# Mutating a minibinder against a PTS EIIB type-2 domain-containing protein

The target was a PTS EIIB type-2 domain-containing protein.

Target sequence: MAGEKRILVACGTGVCTSTMAINKLKDALDKRGKLKLVKINQCKIAELASMAGENDLVVATTQVSAKINIPVVLGTAFLTGVGVDQVVEEIIGLLKI

Starting binder sequence: SSVEKEKRRLYELYKNFSIKQLKAQKEKLQRIVRIWRREFMEIVRSGASKEEIAIHYEALKNHEKEFKIHIDVVELLIAEKKAQQ

Folding the sequences together gives this model.
């Protein structure tokens, strides 16, 4: 079976705001018929470097200073609700889905 | 500057919001900042290492800066739209 693309969502301070961002990301992907092509995981920003290796792309809700070997997308739009289309299209493009 | 470029981008995204929508957005952004501050305090109370706490504190400060840019633009647009009434 072709592997799902794995998105790691990191919020700078905790799980609650990562959940908010994940729900918005899921909704935006679903509107484009892409939700079934991904698996979404979450972590705290401090866990990001150790958890990134099993994922294809990171969505971080704030700037990340750590060096990460996979694409990192700033996902502030998933909390604010503005600019979602541009960020989702960037994610889809980077994942090639 | 990068702050001024971001303010111009956000102005275009928010410019068609009504005053009511802009006020609601400001309250939403302020609520999310309060949630982030609460979540940071939970990290401190959980017994996280000093290094982990410093990483999360830096992230909190970045969140506050990013959302202040949004709030500044929203407040500017509220004032502009009220002046047009």
């Amino acid at each position: 079976m072709a592997g799902e693309k794995r998105i790691l969502v990191a919020c700078g301070t905790g799980v609650c705001t990562s959940t908010m961002a994940i729900n918005k990301l899921k909704d935006a992907l679903d509107k484009r018929g892409k939700l079934k092509l991904v698996k979404i995981n979450q972590c705290k920003i401090a866990e990001l470097a150790s958890m990134a290796g099993e994922n294809d792309l990171v969505v971080a809700t704030t700037q990340v200073s750590a060096k990460i070997n996979i694409p990192v997308v700033l996902g502030t739009a998933f909390l604010t609700g503005v600019g979602v289309d541009q960020v989702v299209e960037e994610i889809i493009g980077l994942l090639k889905i | 500057s990068s702050v001024e470029k971001e303010k111009r981008r956000l102005y275009e995204l928010y410019k068609n919001f009504s005053i009511k929508q802009l006020k609601a957005q400001k309250e939403k952004l302020q609520r999310i900042v309060r949630i982030w501050r609460r979540e940071f305090m939970e990290i401190v109370r959980s017994g996280a290492s000093k290094e982990e706490i410093a990483i999360h504190y830096e992230a909190l400060k970045n969140h506050e800066k990013e959302f202040k840019i949004h709030i500044d633009v929203v407040e500017l647009l509220i004032a502009e739209k009220k002046a047009q009434q």

All structures and binding effects described here were predicted by computer, and none was measured in a laboratory.

## Step 1: H63Q

The H63Q variant was predicted to bind the target better. On the binder's third helix, histidine had rested against target T61 and T62. Glutamine stayed against T62 and formed a hydrogen bond to T61, while binder A59 and E66 gained contacts with target T62 and T76, respectively. A flexible, neutral side chain may have fitted this polar spot more easily than a rigid ring. The variant became the parent sequence.

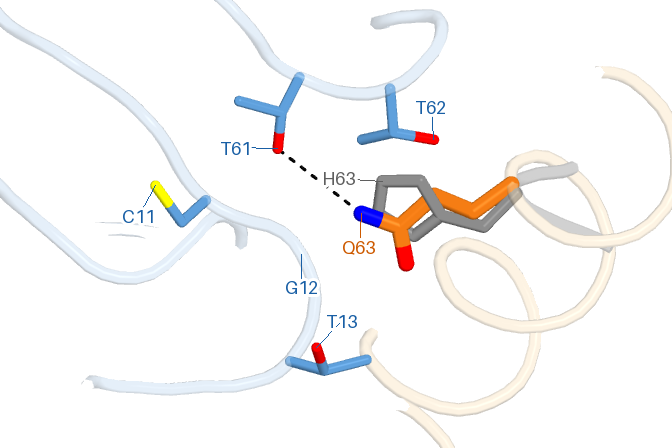
H63Q beside target C11, G12, T13, T61 and T62, with the old side chain in gray, the new one in orange and target residues in blue. Only one of the repeated predictions is pictured each time, with dashes for its possible hydrogen bonds; the text counts only contacts that most of the models share.

## Step 2: E66R

In the model, E66R appeared to leave the binder no better or worse at binding the target. The helix 3 glutamate had hydrogen-bonded to target T76. Arginine gave up that bond but lay against both L74 and T76, which may have been an even trade. The parent sequence was kept.

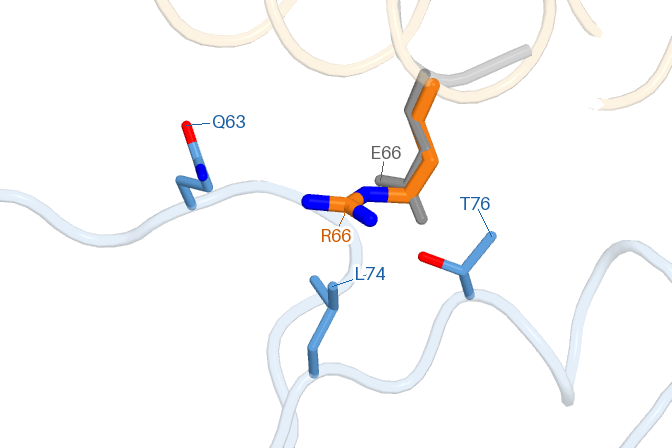
E66R with target Q63, L74 and T76.

## Step 3: E52R/I55G

The thing to know about E52R/I55G is that it greatly weakened the predicted interaction. On helix 3, E52 had formed a salt bridge with target K44, and arginine put a positive charge beside that lysine instead. Glycine removed the hydrophobic contact of binder I55 with target I45 and A46, and may also have loosened the helix. Either mutation could explain the loss, and neither was carried forward.

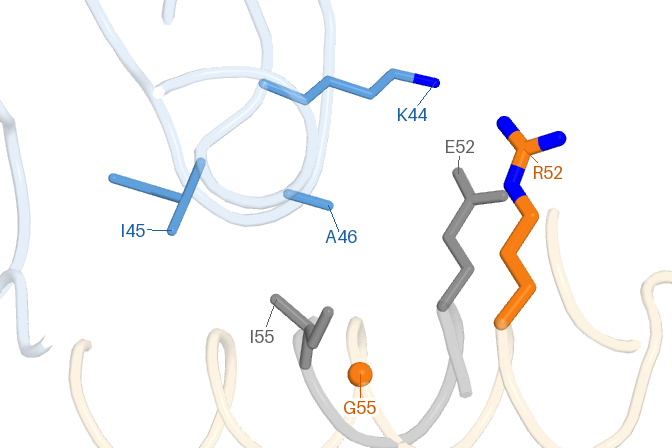
E52R/I55G with target K44, I45 and A46.

## Step 4: L29A

The L29A variant was expected to bind the target worse. Leucine on helix 2 had pressed against target T80, whereas alanine made no lasting contact. Farther along the helix, binder W36 and E39 also lost hydrogen bonds to the target. Leucine's reach probably helped to seat this helix, and it stayed in the parent sequence.

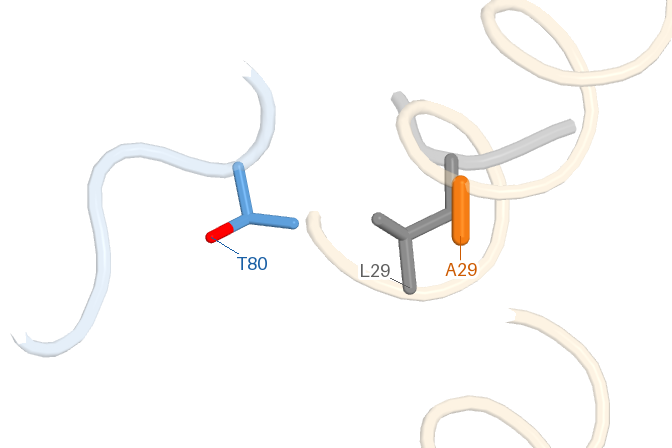
L29A with target T80.

## Step 5: W36L/I43E

As modelled, W36L/I43E left the binder better at binding the target. On helix 2, tryptophan had touched target T13, T17 and L79 and hydrogen-bonded to T17, while leucine only leaned on T17. Glutamate at position 43 lay against target T13, as isoleucine had. Binder E39 rearranged its contacts around target T13 and T17, so the helix may have settled differently, but this step alone could not separate the two mutations. Both entered the parent sequence.

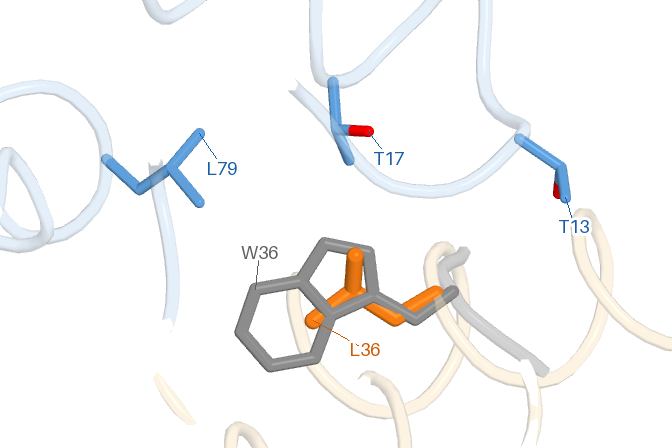
W36L with target T13, T17 and L79.

## Step 6: F67W

The main point about F67W is that it weakened the computed interaction. Phenylalanine on helix 3 had sat against target L79 and T80, and tryptophan kept both while adding T76. The extra contact did not explain the loss, though the larger ring may have been harder to accommodate. The parent sequence kept F67.

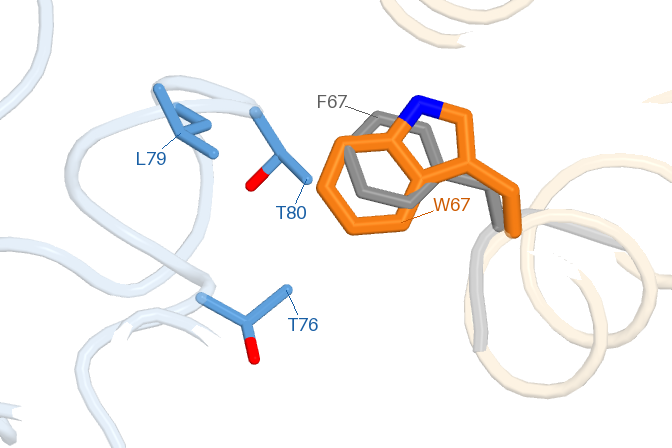
F67W with target T76, L79 and T80.

## Step 7: K65R

The K65R variant was predicted to bind the target about equally well. Neither side chain at this helix 3 position held a contact with the target, and the swap preserved the positive charge. The mutation was not adopted.

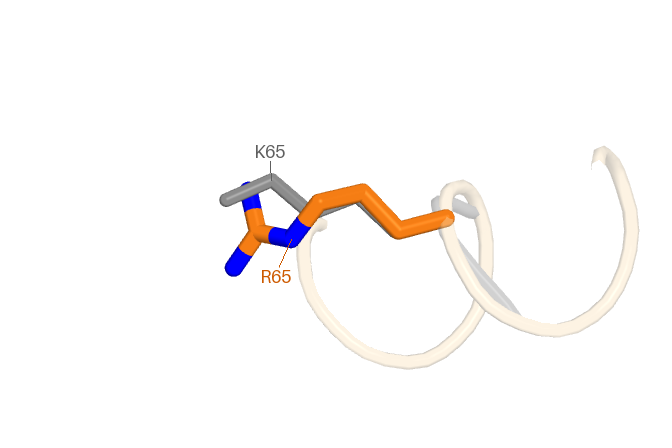
K65R, with no target residue near enough to be drawn.

## Step 8: E58Q/Q63M

In the model, E58Q/Q63M seemed to make binding neither better nor worse. On helix 3, position 58 lost a faint contact with target S65. Methionine at 63 remained against target T62 but lacked the hydrogen bonds to T61 and T62. Unless the mutations offset each other, those bonds probably contributed little. The parent sequence was unchanged.

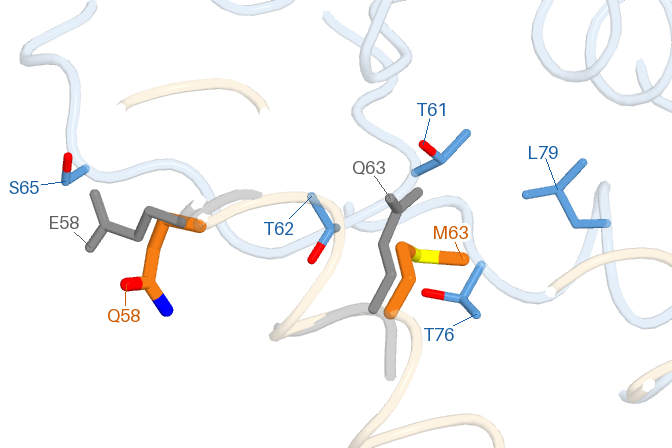
E58Q/Q63M with target T61, T62, S65, T76 and L79.

## Step 9: I35M

The thing to know about I35M is that it left the predicted binding strength much as it was. Isoleucine on helix 2 had touched target C16 and T17, and the longer methionine reached M20 as well. Its greater flexibility may have offset the added hydrophobic contact. I35 was retained.

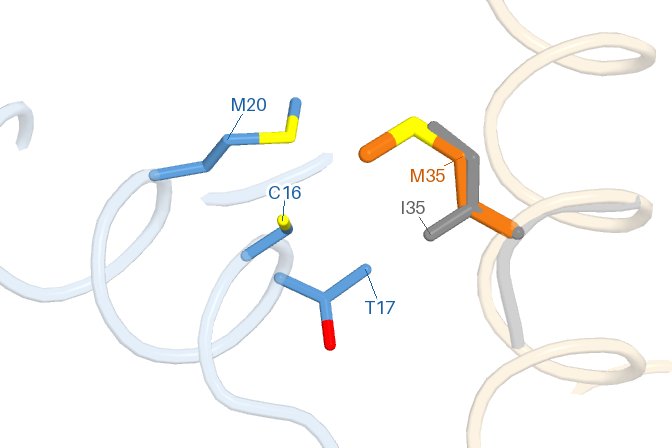
I35M with target C16, T17 and M20.

## Step 10: Q63R

The Q63R variant was computed to bind the target worse. Arginine preserved the hydrogen bonds to target T61 and T62, yet on the neighbouring helix, binder I35 and E39 no longer nestled against target T17. Its length or charge may have disturbed the surrounding fit in a way that neutral glutamine did not. The mutation was dropped.

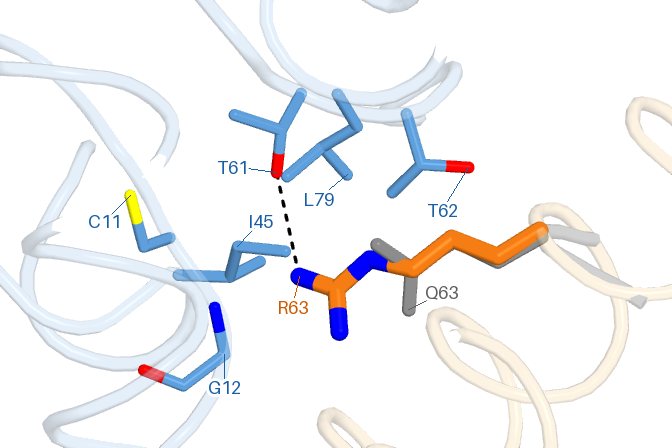
Q63R with target C11, G12, I45, T61, T62 and L79.

## Step 11: Y14W/E66L

As modelled, Y14W/E66L left the binder worse at binding the target. Tryptophan on helix 1 met target V82, just as tyrosine had. Leucine at 66 touched target L74 but could not replace glutamate's hydrogen bonds to target T76 and the backbone of target Q63. Binder Q25 and H70 also lost their hold on target T80. Added bulk at 14 or lost polarity at 66 could have been responsible, and neither mutation was kept.

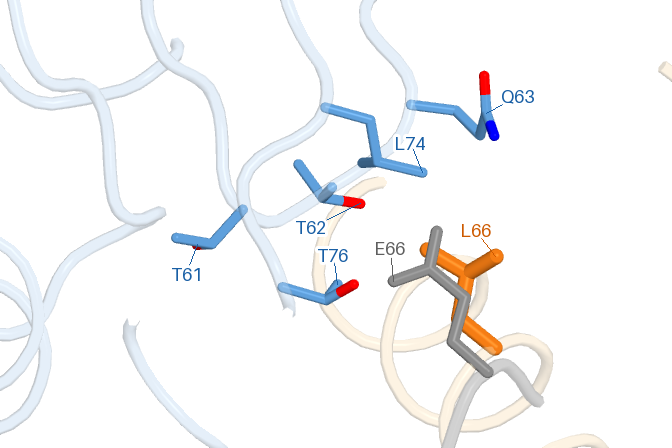
E66L with target T61, T62, Q63, L74 and T76.

## Step 12: E58M/F67L

The main point about E58M/F67L is that it hardly altered the predicted affinity. Methionine at 58 made no stable contact where glutamate had grazed target S65. Leucine at 67 only brushed target T76 and T80, giving up phenylalanine's firmer seat on L79 and T80. New contacts from binder K28 to target T80 and binder I32 to target L79 may have compensated. The parent sequence stood.

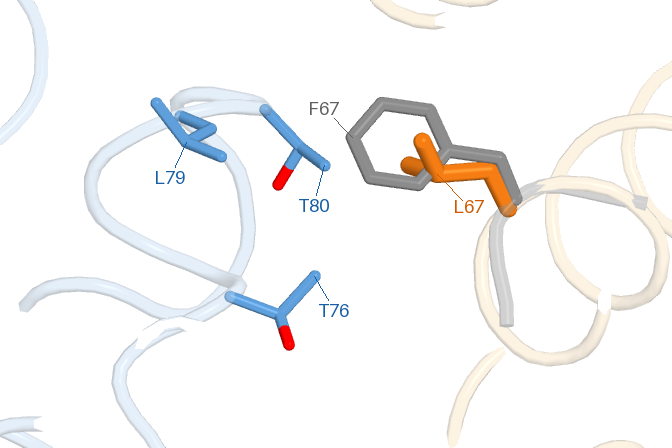
F67L with target T76, L79 and T80.

## Step 13: I32V

The I32V variant was expected to bind about as well as the parent sequence. Isoleucine on helix 2 had rested on target M20, while valine, one carbon smaller, only skimmed M20 and L79. This hydrophobic patch apparently tolerated a looser fit. The mutation was not carried forward.

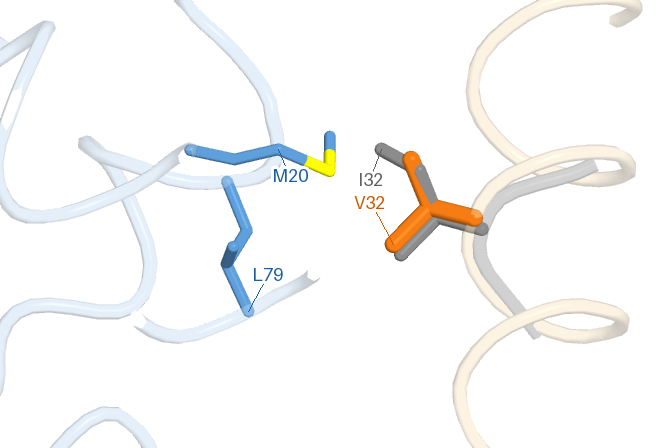
I32V with target M20 and L79.

## Step 14: E43R/H70Y

In the model, E43R/H70Y appeared to leave binding no stronger or weaker. Where glutamate had lain against target T13, arginine hydrogen-bonded to its backbone, but also brought a positive charge up against target K44. Tyrosine on helix 3 kept histidine's contact with target T80 and added T76. Gains and costs may have cancelled, and the parent sequence was kept.

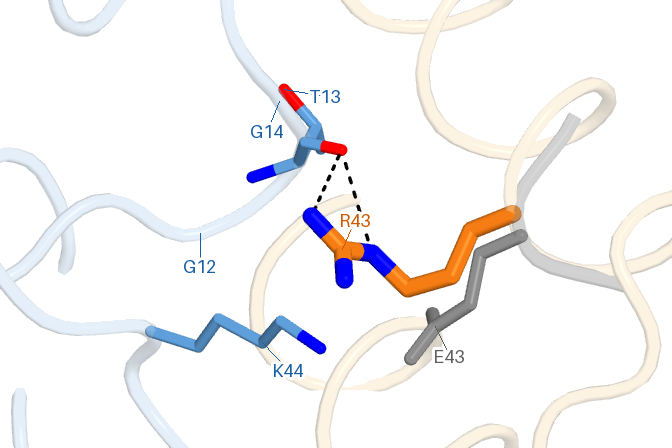
E43R with target G12, T13, G14 and K44.

## Step 15: R9V

The thing to know about R9V is that it left the computed affinity essentially alone. Neither arginine nor valine at this helix 1 position engaged the target consistently, which probably explains why removing the charge mattered so little. R9 stayed.

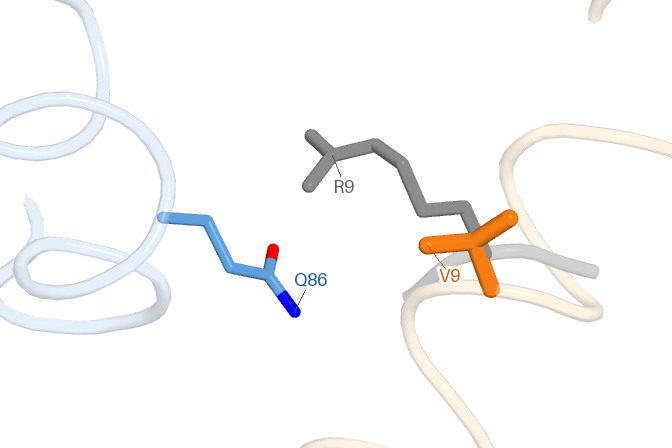
R9V with target Q86.

## Step 16: Q25N/E43Q

The Q25N/E43Q variant was predicted to bind the target worse. Q25 on helix 2 had hydrogen-bonded to the backbone of target T80, whereas the shorter asparagine merely grazed V82. Glutamine at 43 left target T13 for a faint contact with K44. Lost reach at 25 was a plausible cause, although that mutation was not tested alone. The pair was discarded.

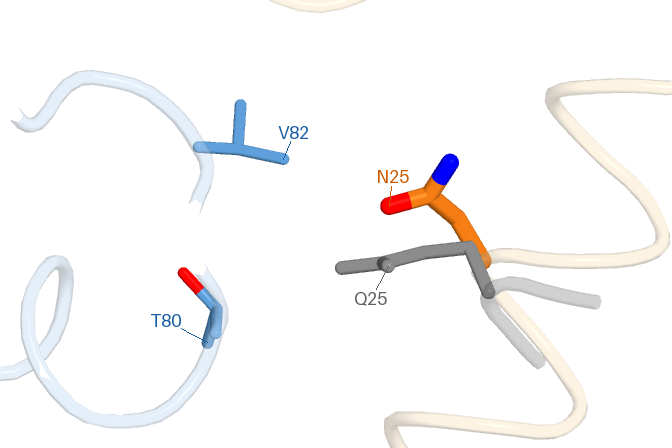
Q25N with target T80 and V82.

## Step 17: E43I

As modelled, E43I left the binder no better or worse at binding the target. It restored the starting isoleucine, which touched target T13 as glutamate had. Since this variant still carried L36, the gain in step 5 probably came mainly from W36L. The parent sequence kept E43.

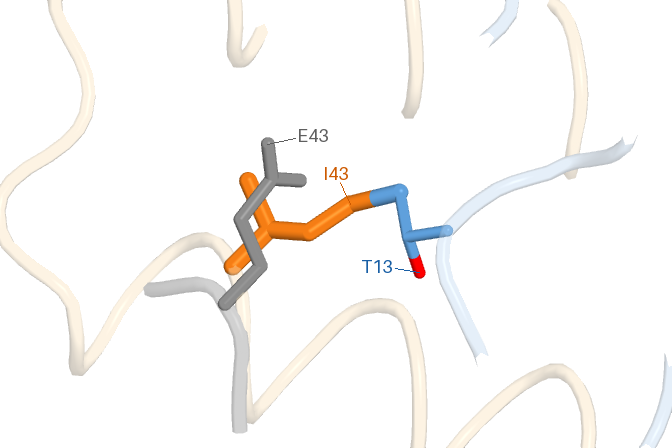
E43I with target T13.

## Step 18: L36A

The main point about L36A is that it made little difference to predicted binding. Alanine lost leucine's contact with target T17, and binder E39 also gave up some of its contacts there. With both leucine and alanine tolerated, the earlier benefit at position 36 probably lay in removing the bulky tryptophan. L36 was retained.

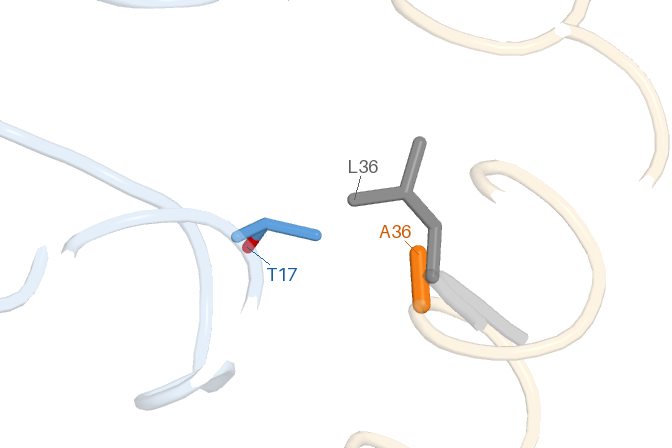
L36A with target T17.

## Step 19: Q63S

The Q63S variant was computed to bind the target about equally well. Serine lost the hydrogen bond to target T61 but made one to T62, and the bond from the binder's backbone to T62 persisted. Taken with the other variants at 63, this suggested that a neutral side chain without a ring mattered more than any particular bond. The parent sequence was unchanged.

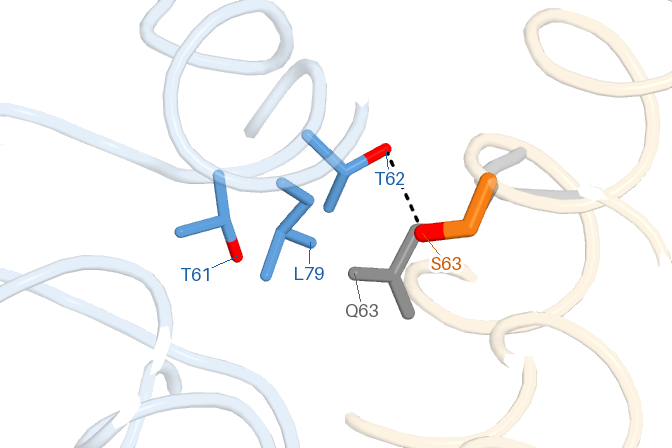
Q63S with target T61, T62 and L79.

## The resulting design: W36L/I43E/H63Q

The best design combined the mutations from steps 1 and 5. It was predicted to bind far better than the starting sequence, and its interface was modelled with confidence.

Final binder sequence: SSVEKEKRRLYELYKNFSIKQLKAQKEKLQRIVRILRREFMEEVRSGASKEEIAIHYEALKNQEKEFKIHIDVVELLIAEKKAQQ

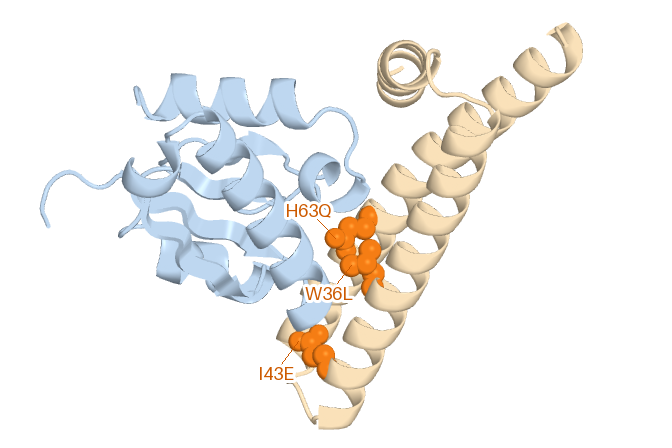
The whole final complex, with the target in pale blue, the binder in pale orange and the W36L/I43E/H63Q side chains as orange spheres.

## What the target wants from a binder

The predictions favored a binder that surrounded target L79, T80 and V82. Binder L13, Y14 and F17 covered V82 with hydrophobic side chains, binder Q25 and K28 hydrogen-bonded to the T80 backbone, and binder L29, F67 and H70 lay against T80. Here the models preferred leucine to alanine at 29, phenylalanine or possibly leucine to tryptophan at 67, and probably the full reach of glutamine at 25.

Binder E39 formed hydrogen bonds around target T13, C16 and T17, though it was never mutated to test its importance. Nearby, the predictions favored a small or medium aliphatic residue at binder position 36 and a neutral, non-aromatic one at 63. Positions 32 and 35 accepted similar hydrophobic residues, and 43 tolerated glutamate or isoleucine. Facing target K44, I45 and A46, an acidic residue at 52 and a hydrophobic one at 55 were favored, on the evidence of a paired mutation.

The predictions argued against arginine at 63, tryptophan at 67 and probably at 36, the pairs Y14W/E66L and Q25N/E43Q, and most strongly E52R/I55G. Side chains that touched more of this target did not reliably improve predicted binding, and a comfortable fit appeared to count for more.